The target is the protein component of ribonuclease P from Bacteria candidate phyla.

Target sequence, whose residues carry no prefix: MLQKRYRLPPRLFNYIYDKGKKFRNEYGMLIATSYSSDITPKFGFVVSKKIGDAPDRHRMTRLLRVIVHESIEEFDLKDNGYIYEYIAFRFCDDYHELKKSFQKLLKKSIEYEKSNTLDN

Starting antibody Fv, numbered sequentially along each of its heavy (H:) and light (L:) chains: VH: QVQLQQPGAELVKPGASVKMSCKASGYISNVQFGTWVKQRPGQGLEWIGDILTSVRFTNYNEKFKSKATLTVDTSSSTAYMQLRSLTSEDSAVYYCARHPLDSTDDDDNSEYWGQGTSVTVSS VL: DIVLTQSPVSLAVSLGQRATISCRASESSDDDDDDWLYWYQQKPGQAPKLLIYRVSNLASGIPARFSGSGSRTDFTLTIHPVEADDVATYYCQQEYGSQLTFGGGTKLEIK

Backbone model:
């Protein structure tokens, strides 16, 4: 389960969407932007009504939280100063397929982040 | 310790503008402030908008988009709200508040409030 | 837009008894927004004071006799036992879609 300190406050969703770099595939879009040095990474999810009914949306959001929790450790994302918004394009309740799809986008985001950080 | 300092009162005429300040003392980088709240006498709290101070991005309550402008001067650690075209409906106490986003703080929703600025609009 | 409806508008509770204040959102958020509900205490002439963040978490320095619960559209603030210092107006507040909304407030009195 994703700890509360890694959850994106609602007030930041519009900022990320407006200013963030977008990485997409057939399952969804990951949007990322730097926000402040040394902030823990924050992840927010948009699983709208067009994805499914409320139980399905809640189940998918719970899967995404687990995947993010694991990804923070696997990719060593602690204190990277970035905030993230994930927008689902379709329903997926297969943990392995969703994790593979999400982590492809996260890898691209991390490579972009490192390029921008080093150029500073 | 962070404190938010607001002027105590502003007496203004209808149709004028007023710009009020919210100065943070003991400001720490990575700290958000600039959430603004209106409270008319004997009434509840009403959110006006906020400004993400590190990136100068604003979110407004649609009701206040044409009434209020939020800005920040990071060199003086001061947030500002300007109210325009004042009417008696604008007579209220206006609070500023701060939301820390520091990841090392266990209470990521800790808030600090100014004591409020009382705006009185009278002819 | 989310509307937060608090009930009752006011209540009077004997010292040592339980006060229960309800906050109902006009619609459920789609995702994580259920976690972004707050309770504030405001005494006359003072700024609001945070009591409960994210539905059920006590803010720093707030006594355990305050508690929050609920989910989706229905949230509750409970004060037990009620003390004289608790005379105040209480507000719920929710963040949703980069917007903040306050409930209309509930006045607590000692009878």
């Amino acid at each position: 389960m994703l700890q509360k300190r890694y959850r994106l406050p609602p007030r930041l969703f519009n900022y990320i969407y407006d200013k963030g770099k977008k990485f997409r595939n057939e399952y969804g879009m990951l949007i990322a932007t730097s926000y402040s040095s040394d902030i823990t990474p924050k992840f927010g999810f948009v699983v709208s009504k067009k994805i499914g009914d409320a139980p399905d949306r809640h189940r998918m959001t719970r899967l995404l939280r687990v995947i993010v929790h694991e990804s923070i450790e696997e990719f060593d994302l602690k204190d990277n100063g970035y905030i993230y918004e994930y927008i689902a394009f379709r329903f997926c309740d297969d943990y392995h397929e969703l994790k593979k799809s999400f982590q492809k986008l996260l890898k691209k985001s991390i490579e972009y982040e490192k390029s921008n950080t080093l150029d500073n | 310790q962070v404190q938010l300092q607001q002027p105590g009162a502003e007496l203004v005429k209808p149709g004028a503008s007023v710009k009020m300040s919210c100065k943070a003392s003991g400001y720490i980088s990575n700290v958000q402030f600039g959430t603004w709240v209106k409270q008319r006498p004997g009434q509840g709290l009403e959110w006006i908008g906020d400004i993400l101070t590190s990136v100068r991005f604003t979110n407004y309550n649609e009701k206040f988009k044409s009434k209020a402008t939020l800005t920040v001067d990071t060199s003086s650690s001061t947030a500002y709200m300007q109210l325009r075209s004042l009417t008696s409906e604008d007579s209220a106490v206006y609070y500023c508040a701060r939301h820390p986003l520091d990841s090392t703080d266990d209470d990521d929703n800790s808030e600090y409030w100014g004591q409020g600025t009382s705006v009185t609009v009278s002819s | 837009d989310i509307v937060l409806t608090q009930s009752p508008v006011s209540l009077a509770v004997s010292l040592g008894q339980r006060a229960t204040i309800s906050c109902r959102a006009s619609e459920s958020s789609d995702d994580d927004d259920d976690d972004w509900l707050y309770w504030y205490q405001q005494k006359p002439g003072q700024a609001p004071k945070l009591l409960i963040y994210r539905v059920s978490n006590l803010a720093s320095g707030i006594p355990a006799r305050f508690s929050g619960s609920g989910s989706r559209t229905d949230f509750t603030l409970t004060i037990h036992p009620v003390e004289a210092d608790d005379v105040a107006t209480y507000y719920c507040q929710q963040e949703y879609g980069s917007q903040l909304t306050f409930g209309g407030g509930t006045k607590l009195e000692i009878k």

All structures and binding effects here are model predictions, and experiments might show something different.

## Candidate 1

Does changing H:Phe57 to Tyr and L:Asp32 to Asn strengthen or weaken the complex?

Result: It strengthens the predicted complex, and this candidate replaces the starting design as the reference. In CDR-H2, H:Tyr57 keeps the ring's packing against Asn14, Tyr15 and Asp18, reaches Lys19 and adds a hydrogen bond to Asp18. In CDR-L1, L:Asn32 gives up a salt bridge to Arg65 for a glancing contact. The new hydroxyl plausibly helps, though either replacement could be responsible.

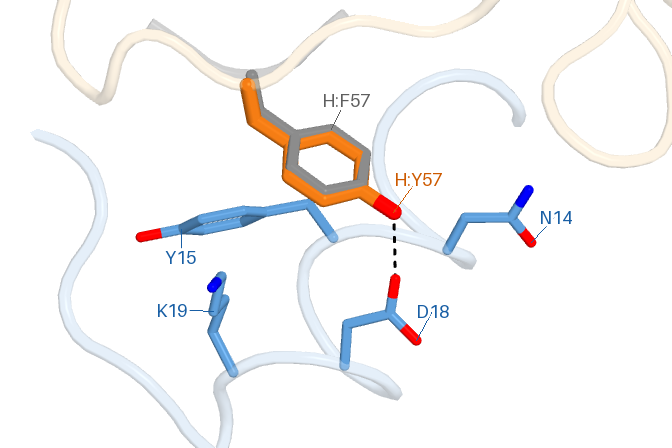
H:Phe57 to Tyr, with the old side chain gray, the new one orange, and target Asn14, Tyr15, Asp18 and Lys19 blue. Throughout, dashed lines are the polar contacts of just the one model drawn; the discussion ignores those that don't recur across predictions.

## Candidate 2

Do H:Gln32 to Thr and L:Ser98 to Asp raise binding?

Result: They don't; predicted binding falls sharply. Neither residue at H:32 holds a steady contact. L:Ser98 hydrogen-bonds to the backbone of Pro10 and Asn14, whereas Asp engages only Asn14. The pose shifts, and H:Tyr57 loses packing on Asn14 and Asp18. A likely problem is that a carboxylate cannot donate hydrogen bonds as a hydroxyl does.

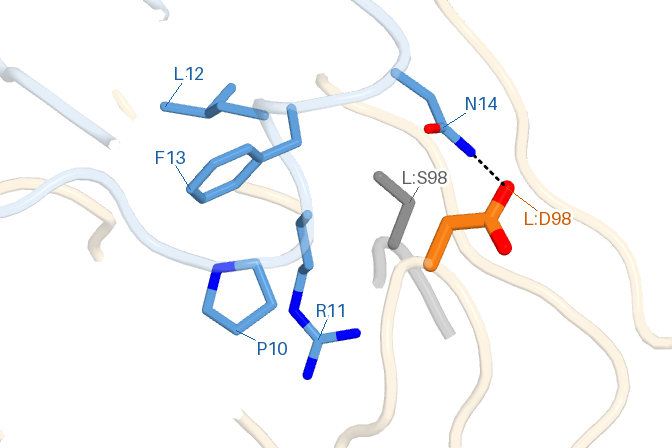
L:Ser98 to Asp, beside target Pro10 through Asn14.

## Candidate 3

Is it true that the variant with H:Val31 to Ser and L:Gly97 to Lys binds more poorly than the reference?

Result: No, it is predicted to bind more strongly, and both replacements join the reference. H:Val31 has no stable contact, while Ser hydrogen-bonds through its backbone to Tyr35, perhaps because CDR-H1 settles differently. L:Lys97, like Gly, only grazes Pro10 and Asn14, so its share is unclear.

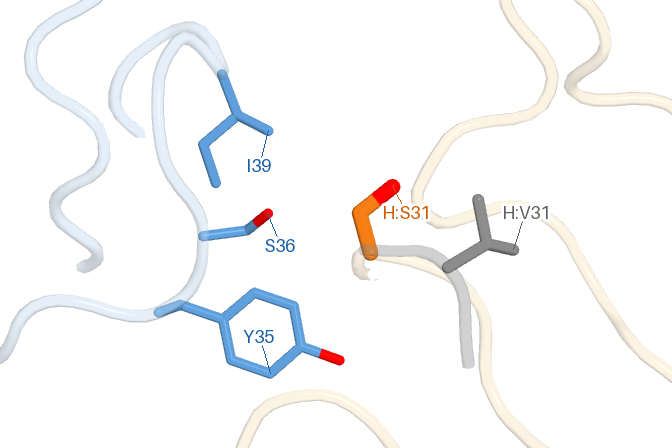
H:Val31 to Ser, near target Tyr35, Ser36 and Ile39.

## Candidate 4

Might L:Asp30 to Tyr and L:Asn32 to Asp make this a weaker binder?

Result: Yes, a weaker binder in the model. Neither residue at L:30 engages the target steadily. L:Asn32, which hydrogen-bonds to Arg65 in the current reference, becomes an Asp resting against His58. Losing that bond may contribute.

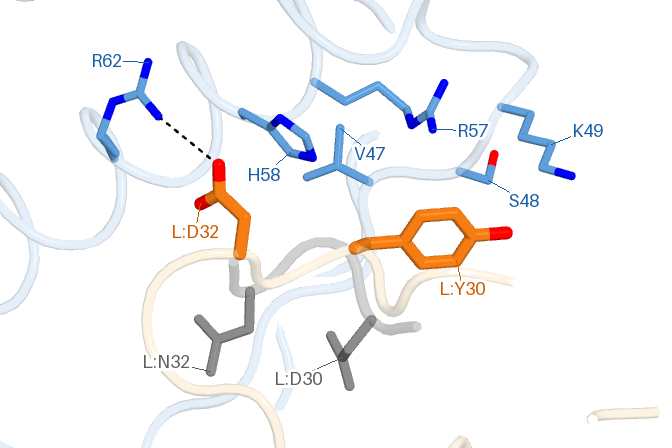
L:Asn32 to Asp and L:Asp30 to Tyr near target Lys49, Arg57, His58 and Arg62, with the old binder overlaid on the new pose.

## Candidate 5

Any binding benefit from H:Leu52 to Ile and L:Tyr96 to Lys?

Result: None; the pair is a large predicted liability. H:Ile52 still sits against Leu12, Tyr15 and Tyr35, and L:96 still just brushes Pro10, so the direct contacts don't explain the drop. Elsewhere, H:Ser31 loses its bond to Tyr35 and H:His99 its packing on Arg11.

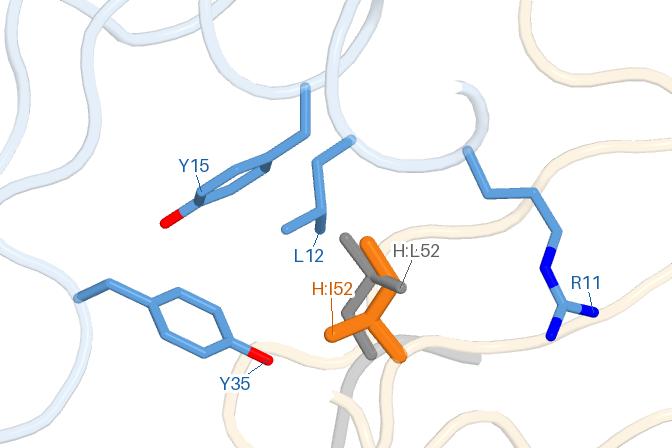
H:Leu52 to Ile, among target Arg11, Leu12, Tyr15 and Tyr35.

## Candidate 6

Do H:Leu101 to Met and L:Ser98 to Pro strengthen or weaken the complex?

Result: They weaken the modelled complex. In CDR-H3, Met keeps Leu's contacts with Tyr35 and Ile39 and extends to Pro9, Leu12 and Lys42. But L:Pro98 loses serine's bonds to the backbone of Pro10, Arg11 and Asn14. Proline has neither a hydroxyl nor a backbone NH to donate, which may outweigh the added packing.

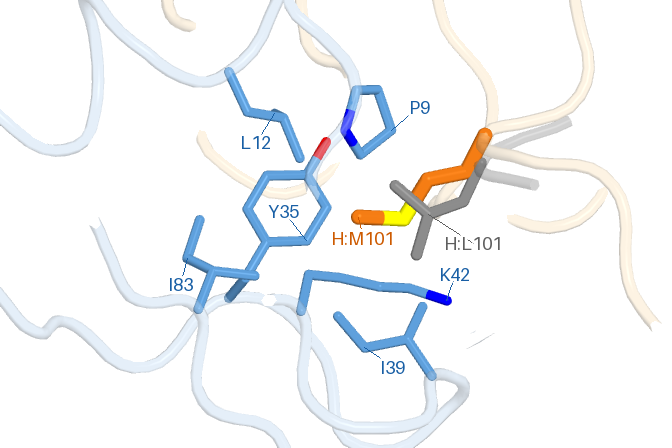
H:Leu101 to Met, with target Pro9, Leu12, Tyr35, Ile39 and Lys42.

## Candidate 7

Does changing H:Ser31 to Asn and L:Leu100 to Tyr raise binding?

Result: It doesn't; it lowers predicted binding. H:Asn31 drops the bond to Tyr35, although H:Ser54 gains one. L:Tyr100 lies against Arg11 as Leu does, but H:Thr35 and H:His99 lose their hold on that arginine, suggesting that the larger ring disturbs its surroundings.

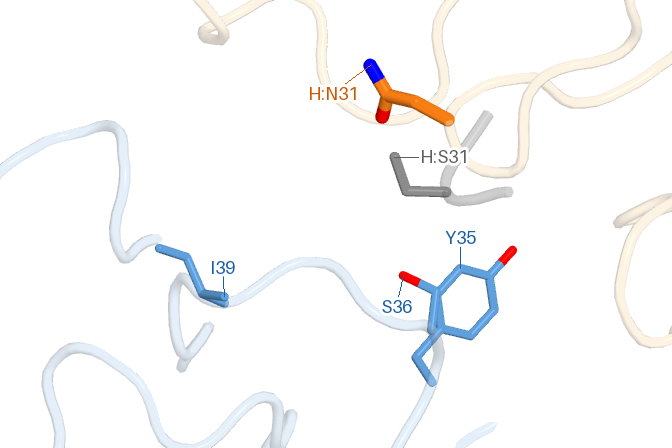
H:Ser31 to Asn, near target Tyr35, Ser36 and Ile39.

## Candidate 8

Is it true that H:Tyr57 to Pro with L:Asn57 to Phe binds more poorly than the reference?

Result: Yes, predicted binding is far poorer. Proline removes the ring and hydroxyl that meet the target helix from Asn14 to Lys19, while L:Asn57 has only a faint contact with Lys4 to lose. That points toward the heavy-chain replacement, but the variant cannot be placed reliably, so its contacts are unknown.

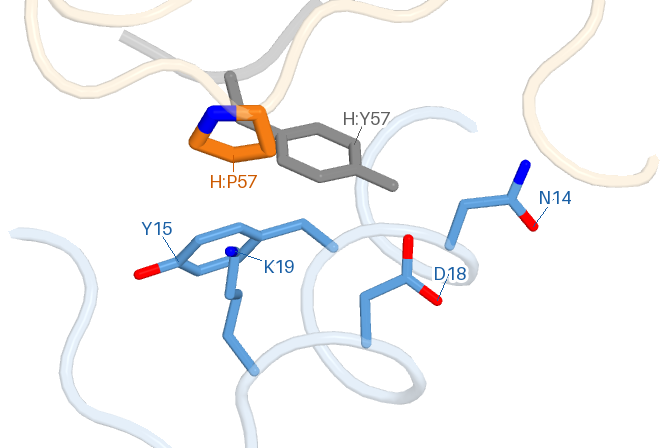
H:Tyr57 to Pro, overlaid on the reference pose beside target Asn14, Tyr15, Asp18 and Lys19.

## Candidate 9

Would H:Tyr57 to Asn and L:Asp31 to Gly make the binder weaker?

Result: Yes, much weaker by prediction. H:Asn57 keeps only Tyr15, apparently too small to cover the helix as Tyr does. L:Gly31 turns a passing contact with Thr61 into a backbone hydrogen bond, but H:Ser31 and H:Leu52 both let go of Tyr35.

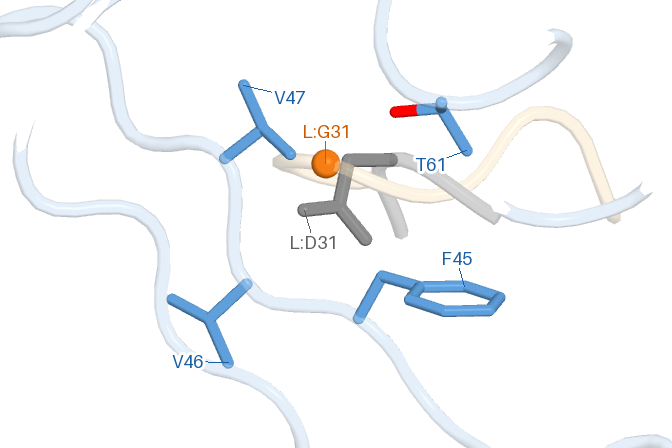
L:Asp31 to Gly, near target Phe45, Val46, Val47 and Thr61.

## Candidate 10

Any gain in binding from H:Tyr57 to Glu and H:His99 to Tyr?

Result: None; the computed penalty is large. H:Glu57 keeps Tyr15 and forms a salt bridge with Lys19, but leaves Asn14 and Asp18. H:Tyr99 only skims Arg11, where His packs, and the pose shifts. A charge pair seems unable to make up for the lost ring contacts.

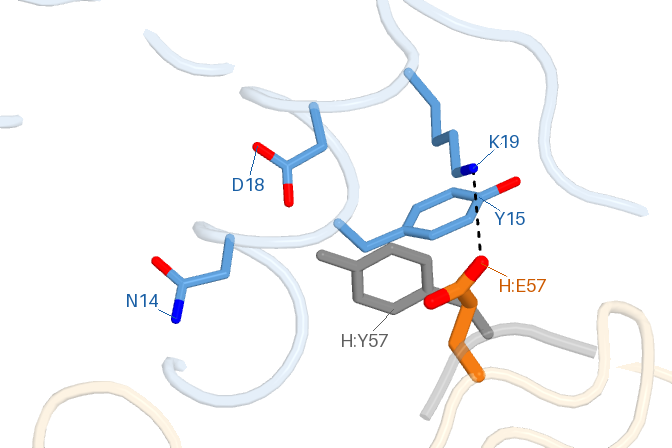
H:Tyr57 to Glu, beside target Asn14, Tyr15, Asp18 and Lys19.

## Candidate 11

Do H:Ser31 to Thr and H:Phe33 to Tyr strengthen or weaken the complex?

Result: Neither; predicted binding is about the same, and the reference stays. H:Thr31 loses the Tyr35 bond and just reaches Asp38, while H:Tyr33 keeps Arg11 but loses Leu12. Other residues may compensate: H:Ser54 bonds to Tyr35, and H:Leu101 picks up Arg11 and Leu12.

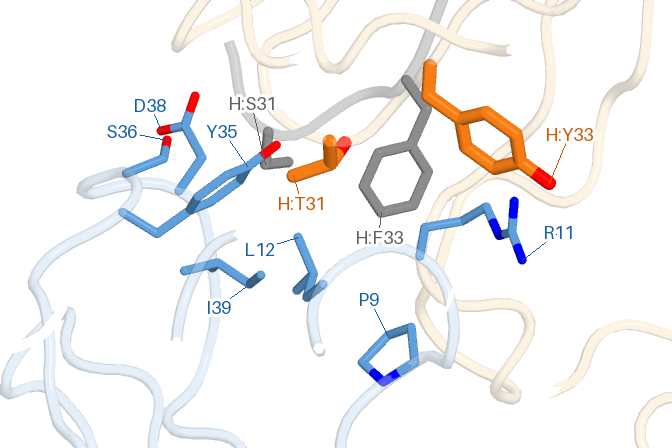
H:Phe33 to Tyr and H:Ser31 to Thr, with target Arg11, Leu12, Tyr35 and Asp38.

## Candidate 12

Do L:Asn32 to Asp and L:Tyr96 to Lys raise binding?

Result: They don't; they lower it in the model. L:Asp32 turns the hydrogen bond with Arg65 into a salt bridge, and L:96 remains at the fringe of Pro10. These contacts leave the decline unexplained, though H:Ser31 also loses its bond to Tyr35.

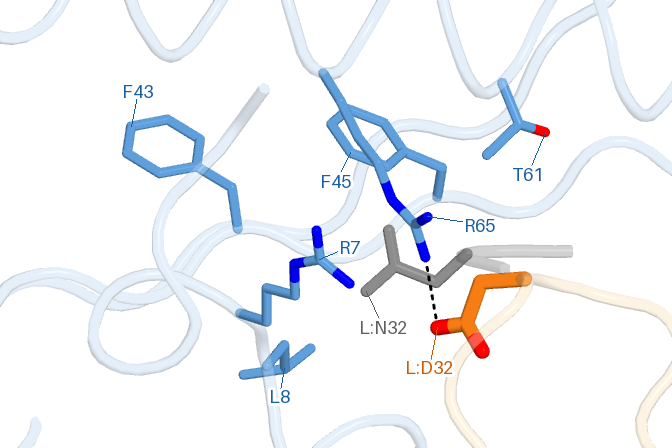
L:Asn32 to Asp, near target Arg7, Phe45, Thr61 and Arg65.

## Candidate 13

Is it true that H:Leu52 to Pro with L:Tyr96 to Arg binds more poorly than the reference?

Result: Yes, it is expected to bind far more poorly. H:Pro52 abandons the hydrophobic patch of Leu12, Tyr15 and Tyr35, apart from a light touch on Tyr35. L:Arg96 grazes Pro10, as Tyr does, and also Arg11. Lost packing and a like charge near Arg11 could both contribute.

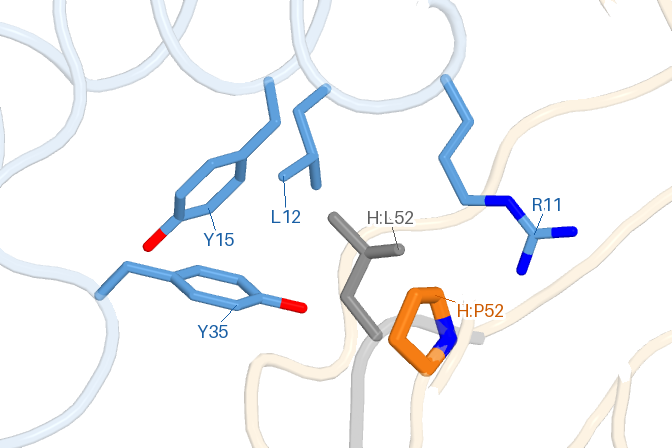
H:Leu52 to Pro, with target Arg11, Leu12, Tyr15 and Tyr35.

## Candidate 14

Might H:Tyr57 to Lys and L:Leu100 to Val give a weaker binder?

Result: Yes, a far weaker one in the prediction. Lys replaces the ring lying along the target helix with a flexible, charged chain, and Val shortens a side chain that rests on Arg11. Either could hurt, but the new pose is too uncertain to show how.

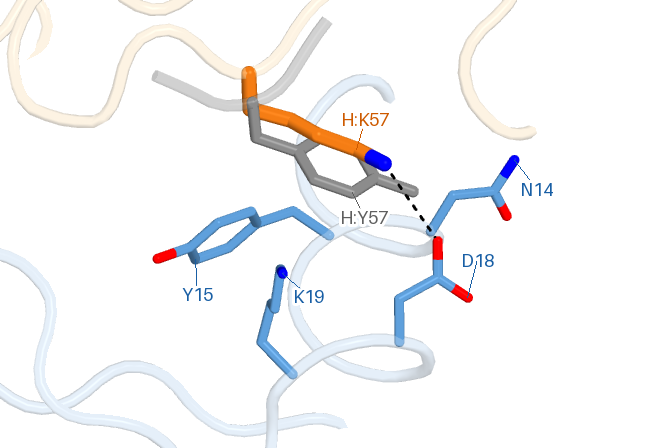
H:Tyr57 to Lys, with target Asn14, Tyr15, Asp18 and Lys19.

## Candidate 15

Any binding benefit from L:Asn32 to Ser and L:Leu100 to Phe?

Result: None; they are a predicted liability. The shorter L:Ser32 loses the bond to Arg65. L:Phe100 stays against Arg11, but H:Thr35 loses its bond to that arginine and H:Phe33 its packing on Leu12. Both losses also occur with L:Tyr100, hinting that a ring fits poorly here.

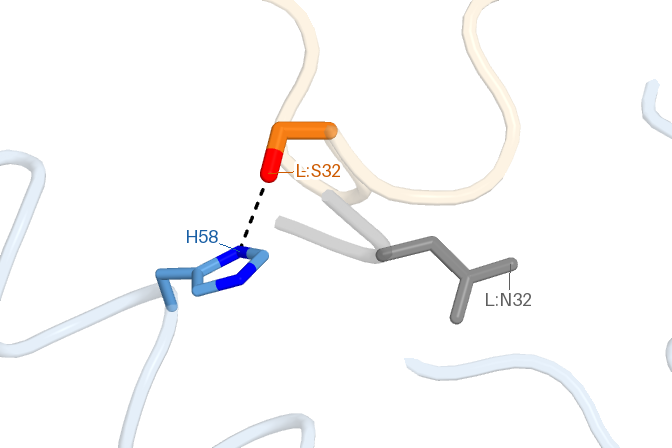
L:Asn32 to Ser near target His58, with the old binder overlaid on the new pose.

## What the predictions favor

The best design is candidate 3, which carries H:Phe57 to Tyr, L:Asp32 to Asn, H:Val31 to Ser and L:Gly97 to Lys. It is predicted to bind far better than the start, with moderate confidence in the modelled interface.

Final sequence: VH: QVQLQQPGAELVKPGASVKMSCKASGYISNSQFGTWVKQRPGQGLEWIGDILTSVRYTNYNEKFKSKATLTVDTSSSTAYMQLRSLTSEDSAVYYCARHPLDSTDDDDNSEYWGQGTSVTVSS VL: DIVLTQSPVSLAVSLGQRATISCRASESSDDNDDDWLYWYQQKPGQAPKLLIYRVSNLASGIPARFSGSGSRTDFTLTIHPVEADDVATYYCQQEYKSQLTFGGGTKLEIK

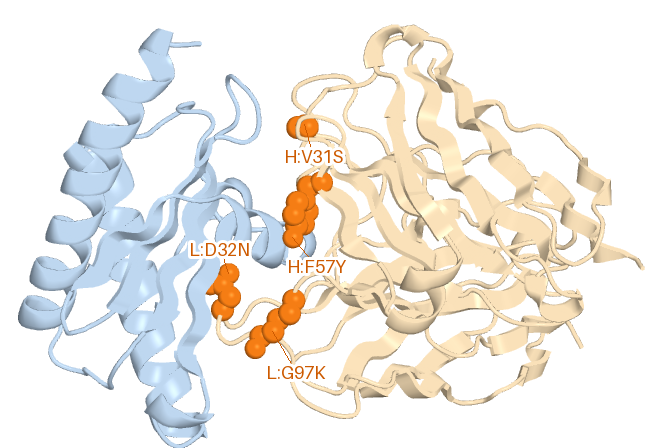
The final complex, with the target pale blue, the binder pale orange and side chains that differ from the start as orange spheres.

Because replacements come in pairs, preferences at single positions are inferences. The clearest is for an aromatic ring at H:57, ideally Tyr, covering the target helix and bonding to Asp18. Beside it, the predictions favor Leu at H:52, against Leu12, Tyr15 and Tyr35.

Target Arg11 is a hub. H:Asp50 and L:Glu95 pair with its charge, H:Thr35 bonds to it, and H:Phe33, H:His99 and L:Leu100 enclose it. The neighboring target backbone appears to want a small hydrogen-bond donor, Ser, at L:98.

Acidic H:Asp102, L:Asp33 and L:Asp34 meet Lys42, Arg65 and Arg7, respectively, yet neutral Asn is favored at L:32, so an extra salt bridge is no guarantee even on this basic target. A small hydroxyl-bearing residue suits H:31.

The predictions favor avoiding nonaromatic residues at H:57, Ile or Pro at H:52, Asp or Pro at L:98, positive charge at L:96, and changes in size at H:99 or L:100 that may unsettle the packing around Arg11.